# Designing a nanobody against thioredoxin

The nanobody covers a surface near the C-terminus of a Bacillota thioredoxin, where strands lie beside a helix and charged side chains border hydrophobic ones.

Target sequence: MNPTIILSSQEQFNSLFENQAEALVLYFTTTTCNVCKSIFPKLEELMQGYTNPTIKIDAEMFPDIAGQHLIFTVPTILVFFEGKEVLRESRFIDFAKIDRMLDILKTEPQ

Starting nanobody: QVQLQESGGGLVQAGDSLRLSCTTSGSTSSIFITGWFRQAPGEEREFGASIFSSGRAIYADSVKGRFTISRDNAKNTVYLQMNSLKAEDTAVYYCAAITEYGDILGDGYSYWGQGTQVTVSS

The predicted pose of the binder on its target:
Amino acid sequence: MNPTIILSSQEQFNSLFENQAEALVLYFTTTTCNVCKSIFPKLEELMQGYTNPTIKIDAEMFPDIAGQHLIFTVPTILVFFEGKEVLRESRFIDFAKIDRMLDILKTEPQ
Amino acid sequence: QVQLQESGGGLVQAGDSLRLSCTTSGSTSSIFITGWFRQAPGEEREFGASIFSSGRAIYADSVKGRFTISRDNAKNTVYLQMNSLKAEDTAVYYCAAITEYGDILGDGYSYWGQGTQVTVSS
Repeated sequence: MNPTIILSSQEQFNSLFENQAEALVLYFTTTTCNVCKSIFPKLEELMQGYTNPTIKIDAEMFPDIAGQHLIFTVPTILVFFEGKEVLRESRFIDFAKIDRMLDILKTEPQ
Repeated sequence: QVQLQESGGGLVQAGDSLRLSCTTSGSTSSIFITGWFRQAPGEEREFGASIFSSGRAIYADSVKGRFTISRDNAKNTVYLQMNSLKAEDTAVYYCAAITEYGDILGDGYSYWGQGTQVTVSS
């Protein structure tokens, strides 16, 4: 079980964002986004194969976070690793690409 | 501005080892990740391995266990040690770098070397 974290505060975001040991997934949405209703279940299904945290962020509730991450449309899915954005998917979300990214980021040095 | 130059390519036999070098110059302290890609004739360019400024390395499944990426900061050089080479490893190998965020398996790399040919005969 790897439930999505529904963001409730800026302080929660800062804590989750700063304390990541592995990749972190950010999912930006709004309550009025109809496409998001079909996209989010697909993301939830994908993340059941991982232990990485996923944060669901309402861009209207948290406009400063959305602005700082240059979110101009929803849905947008970002992957962060070591504090850097390493993947951005919006509009035509490629879940196979997200899956490959998360899998590769689990690789340890040989 | 970052410049990259690959070296160390050549013709080897299957089962052999080869070490590629990628020397970086310019604003090298701004590099977040340095990676190796390869492209066989008629194929799309393929992610091989990358090393983060932290030293964390990542590998494509096709090279995992056979290739090792490493870095010598004193020489501004990233190495790709390729062991147990196969004919399928024949390709032009490109060194690339990210100084800004982006797709670390593909389109996020803004700086590219000119490539070095590796040919593995059976």

Every structure and outcome here is a computational prediction, with no assay behind it. Numbering runs sequentially along each chain and follows no antibody scheme. Replacements are made in the template, the best binder so far, initially the starting nanobody.

1. Y101D with L105F, in CDR3: good idea or bad idea? Result: bad idea; predicted binding drops. In the template, binder Y101 rests against target E85, and binder L105 against target R100, M101 and I104. The design has no reliable pose; repulsion from E85 or crowding at the helix could be responsible.

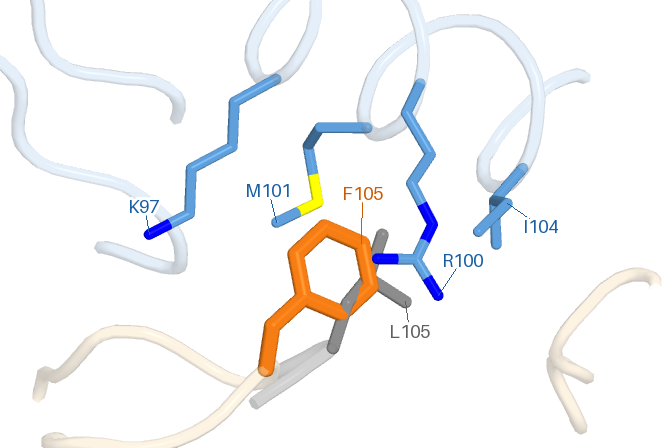
L105F, with the old side chain gray, the new one orange, and target K97, R100, M101 and I104 blue. In every panel, a dashed line is a polar contact in that particular model; a bond that most other predictions lack is treated as absent in the text.

2. What's the verdict on F52L with Y59D, in CDR2? Result: unfavorable, with much weaker predicted binding. Template F52 meets target F81, and template Y59 meets target Q110. No dependable pose emerges, perhaps because an aromatic pairing is lost, though either replacement could be the cause.

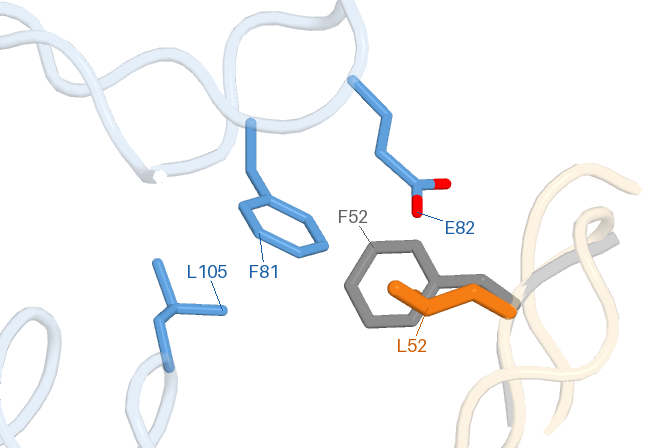
F52L, overlaid on the template's pose, near target F81, E82 and L105.

3. Is the binder improved by I98M with Y101P, in CDR3? Result: it appears so; predicted binding rises sharply, and this becomes the template. Binder position 98 makes no steady contact before or after, proline touches target E85 as tyrosine does, and binder F32 loses target V86. These contacts do not explain the gain; proline may stiffen the loop where it pairs with the target's strand.

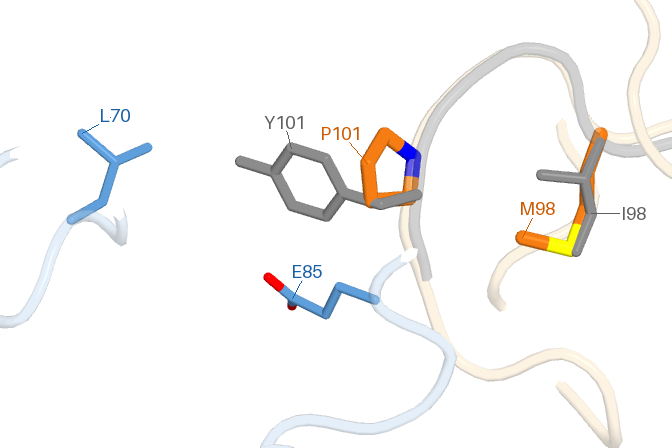
Y101P and I98M, with target L70 and E85.

4. With S54N in CDR2 and D103T in CDR3, is binding tightened or loosened? Result: greatly loosened, by prediction. Template S54 hydrogen-bonds to target E82, while template D103 touches target L87 and forms a salt bridge with K97. The design cannot be placed reliably, but neutral threonine could not keep that bridge.

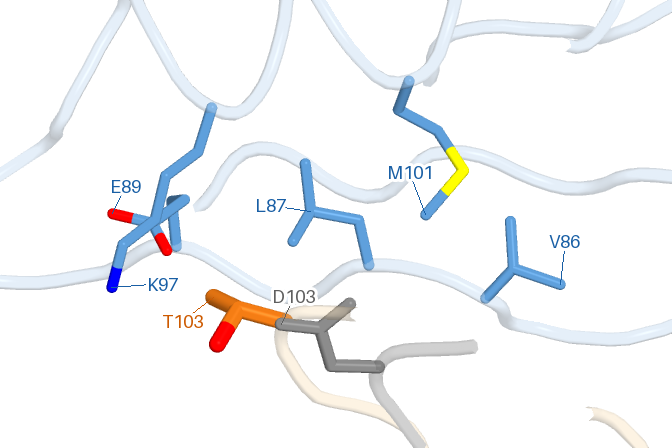
D103T beside target L87, E89 and K97.

5. F32V in CDR1 with F52Y: good idea or bad? Result: bad; computed affinity falls steeply. The template's rings lie against target K84 and F81, respectively, and the new pose is uncertain. Valine may reach too little, or tyrosine's hydroxyl may suit its hydrophobic neighbors poorly.

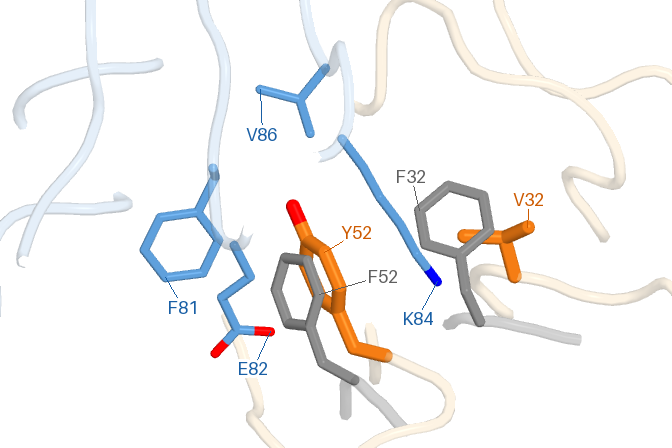
F52Y and F32V, with target F81, K84 and V86.

6. What's the verdict on R56G with I58L, in CDR2? Result: unfavorable; modelled binding is far weaker. Template R56 lies on target F81 and hydrogen-bonds to the target's L105 backbone, while template I58 touches target I104. No trustworthy pose remains, plausibly because glycine has no side chain to offer.

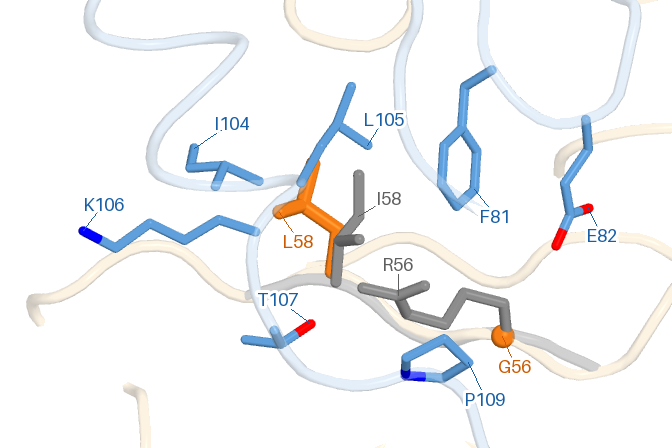
R56G and I58L, overlaid on the template's pose, near target F81, I104 and L105.

7. Do Y59W and P101Y improve the binder? Result: apparently not; predicted binding worsens greatly. Binder position 59 goes from grazing target I104 to touching target Q110, and Y101 contacts target K84 as well as E85. Added contact is thus no guarantee, and losing proline's rigidity may outweigh it.

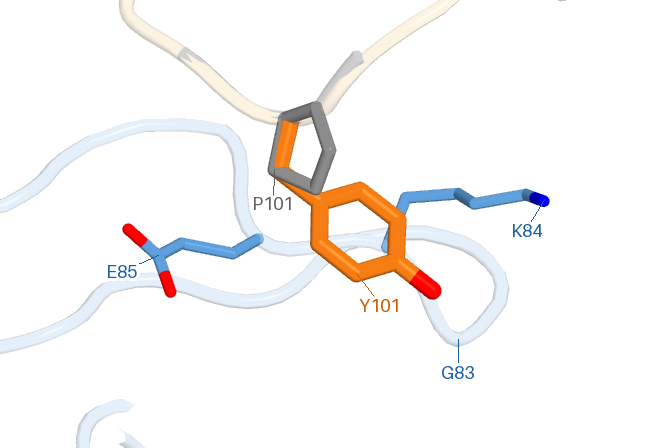
P101Y beside target G83, K84 and E85.

8. With R56F and Y59V, does binding tighten or loosen? Result: it tightens in the prediction, making this the template. Binder position 56 gives up its hydrogen bond but lies against target F81, L105 and T107, and binder F52 gains target V86. Valine, like tyrosine, only brushes target I104. Better hydrophobic coverage is a plausible reason, although neither replacement is tested alone.

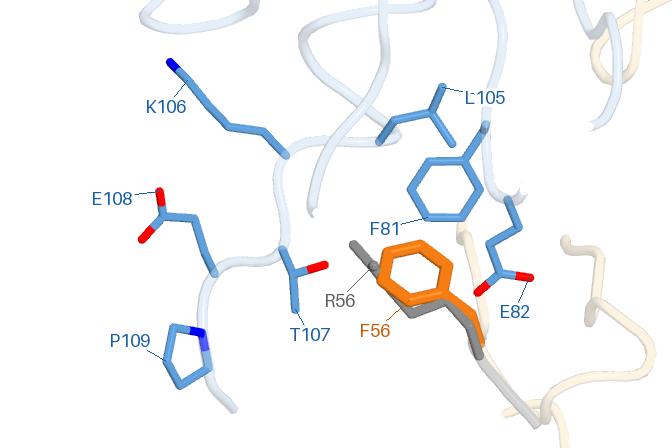
R56F among target F81, L105 and T107.

9. I58M with G102M in CDR3: good idea or bad? Result: bad; expected binding drops sharply. Template I58 touches target I104, and template G102 makes a backbone hydrogen bond with target E85. The new pose is unresolved; a side chain at 102 may disturb that close backbone pairing.

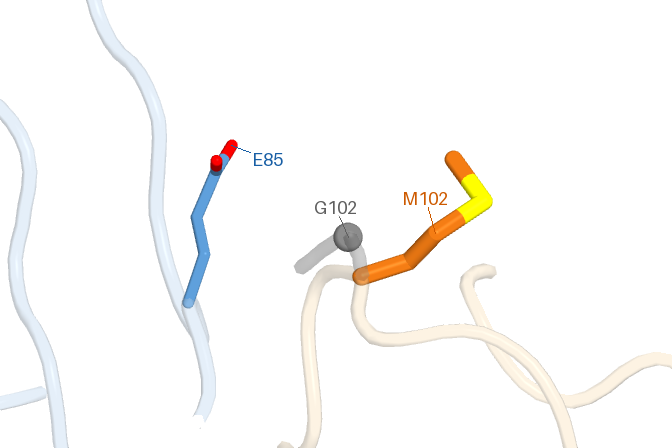
G102M beside target E85.

10. What's the verdict on S54H with P101Y? Result: unfavorable, with far weaker computed binding. The template's serine bonds to target E82 and its proline touches target E85, whereas the design finds no convincing pose. Histidine may be too bulky, and CDR3 may become more flexible.

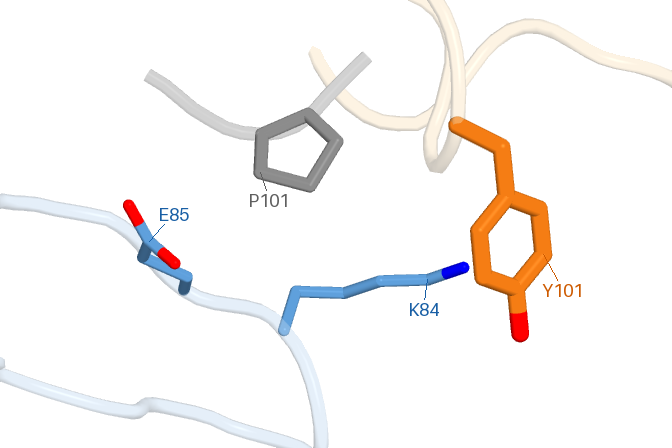
P101Y, overlaid on the template's pose, near target K84 and E85.

11. Is the binder improved by F56R with I104V in CDR3? Result: it appears not; predicted binding is much worse. Arginine regains the bond to the target's L105 backbone and touches target F81 and P109, but no longer T107, while binder F52 loses target L105. Valine keeps isoleucine's backbone bond to target V86 and its contacts with V86 and M101, so suspicion leans toward the lost ring.

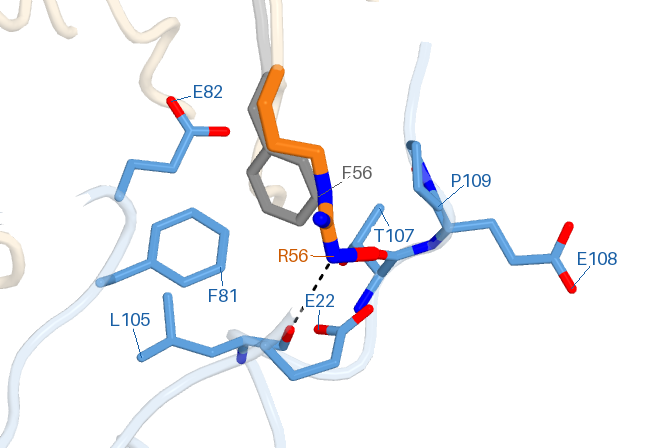
F56R among target F81, L105, T107 and P109.

12. With F52Y and F56Y, is binding tightened or loosened? Result: greatly loosened, as modelled. Both template rings press on target F81 and L105. The design has no reliable pose, but burying hydroxyls without hydrogen-bond partners would be costly on this patch.

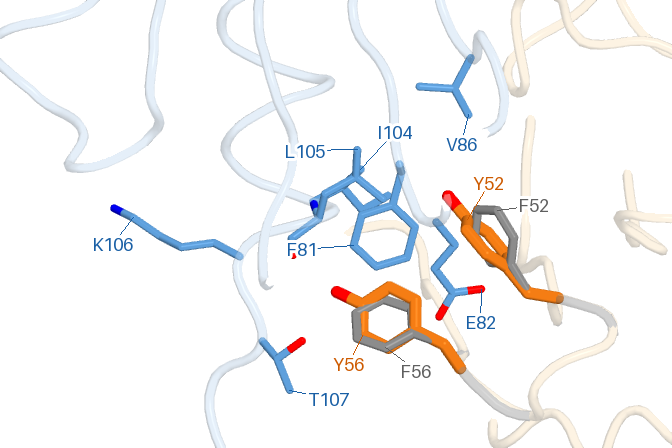
F52Y and F56Y, overlaid on the template's pose, near target F81, V86 and L105.

13. S54D with V59Y: good idea or bad? Result: bad; predicted affinity falls a long way. Binder position 54 trades its hydrogen bond with target E82 for a salt bridge with K84, while position 59 still grazes target I104. The pose shifts: binder F52 leaves target F81 and V86, binder F32 leaves target K84, and binder D103 nears the like-charged target E89. The new bridge seemingly cannot repay those costs.

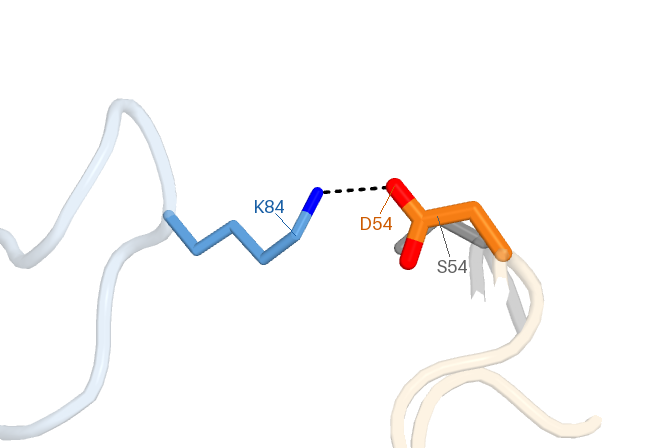
S54D beside target K84, with the template overlaid on the new pose.

14. What's the verdict on F32Y with S54Y? Result: unfavorable; expected binding is far weaker. Template F32 touches target K84, and template S54 bonds to target E82. With no settled pose, we can only suspect that tyrosine overfills serine's space.

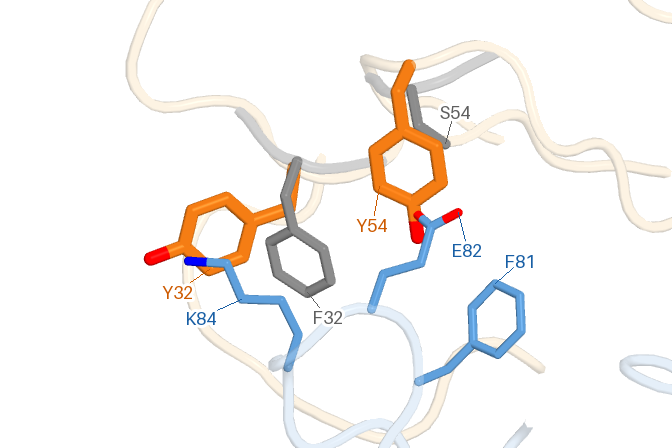
S54Y and F32Y, overlaid on the template's pose, near target F81, E82 and K84.

15. Do F32I and F56R improve the binder? Result: apparently not; computed binding worsens greatly. Isoleucine preserves the contact with target K84. Arginine keeps target F81 but exchanges packing against target L105 and T107 for a backbone hydrogen bond, again suggesting that phenylalanine suits this site better.

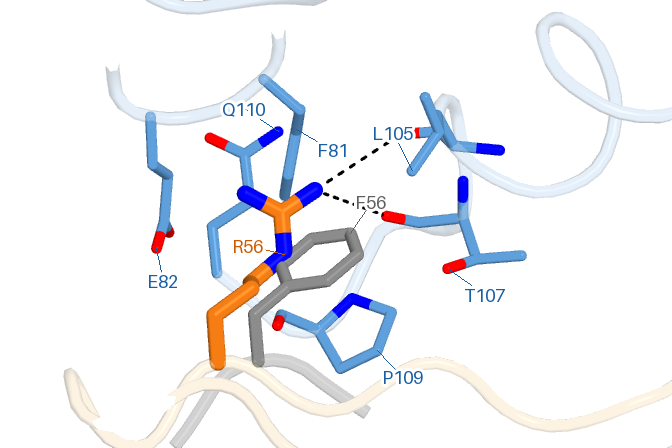
F56R near target F81, L105 and T107.

16. With F56G and I104V, does binding tighten or loosen? Result: it is predicted to loosen sharply. Template F56 covers target F81, L105 and T107, and template I104 covers target V86 and M101. Both replacements remove hydrophobic bulk, which may be why no dependable pose appears.

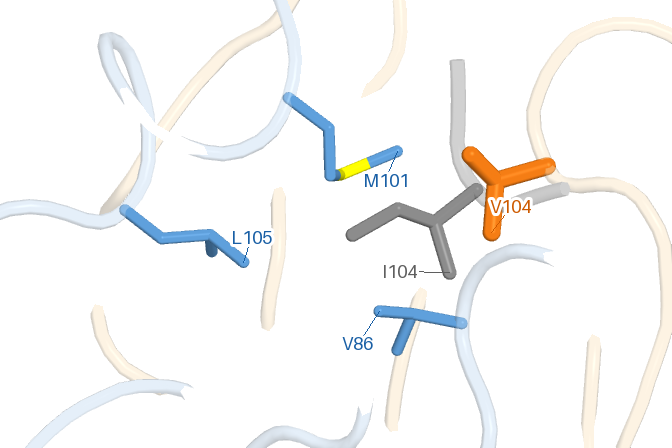
I104V beside target V86, M101 and L105.

17. M98R with P101K: good idea or bad? Result: bad; modelled binding drops steeply. Binder position 98 still lacks steady contact. Lysine adds a salt bridge to target E85 and touches target L70, but approaches the positive target R88, and binder F47 loses target I104. Repulsion or a more flexible loop could outweigh the bridge.

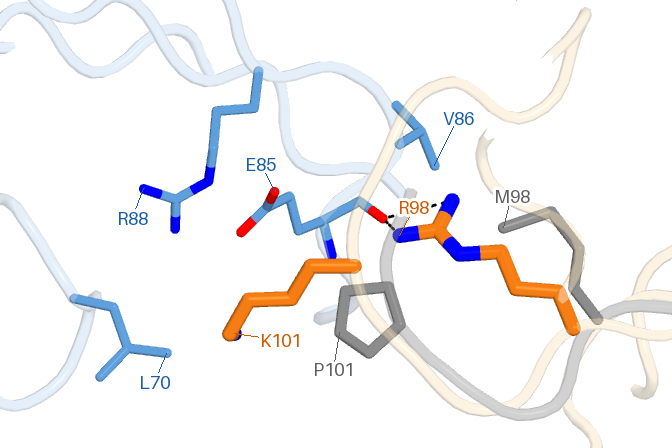
P101K and M98R, with target L70, E85 and R88.

18. What's the verdict on S54G with I58G? Result: unfavorable, with much weaker predicted binding. Glycines remove the hydroxyl that bonds to target E82 and the side chain that meets target I104. The pose is uncertain, and either loss, or a floppier CDR2, might account for it.

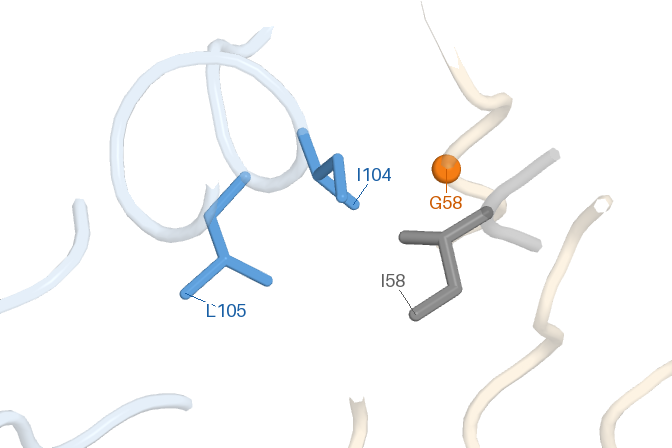
I58G beside target I104 and L105.

Design 8 is the best overall, carrying R56F, Y59V, I98M and Y101P. Its interface is confidently modelled, and it is predicted to bind far better than the start.

Final nanobody: QVQLQESGGGLVQAGDSLRLSCTTSGSTSSIFITGWFRQAPGEEREFGASIFSSGFAIVADSVKGRFTISRDNAKNTVYLQMNSLKAEDTAVYYCAAMTEPGDILGDGYSYWGQGTQVTVSS

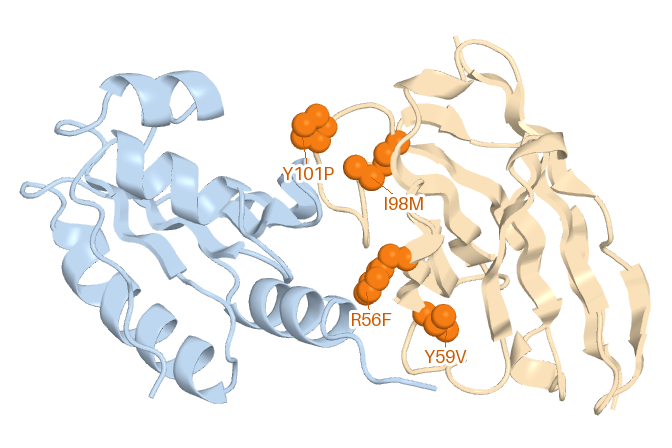
The final complex, with the target pale blue, the binder pale orange, and side chains that differ from the start as orange spheres.

So what does this target want? In CDR2, the predictions favor phenylalanines at 52 and 56 over target F81 and L105, and a small hydrogen-bonding serine at 54 facing target E82. Binder I58 and framework F47 cover target I104, while binder F32 meets target K84.

In CDR3, they favor proline at 101, together with methionine at 98, and backbone pairing of binder G102 and I104 with target E85 and V86. Binder D103 supplies a negative charge for target K97, and binder I104 and L105 lay aliphatic side chains against the helix.

Because replacements come in pairs, each preference is an inference. Still, the predictions argue against adding hydroxyls to the CDR2 rings, enlarging position 54, stripping contact residues to glycine, or gaining a salt bridge at the expense of hydrophobic packing.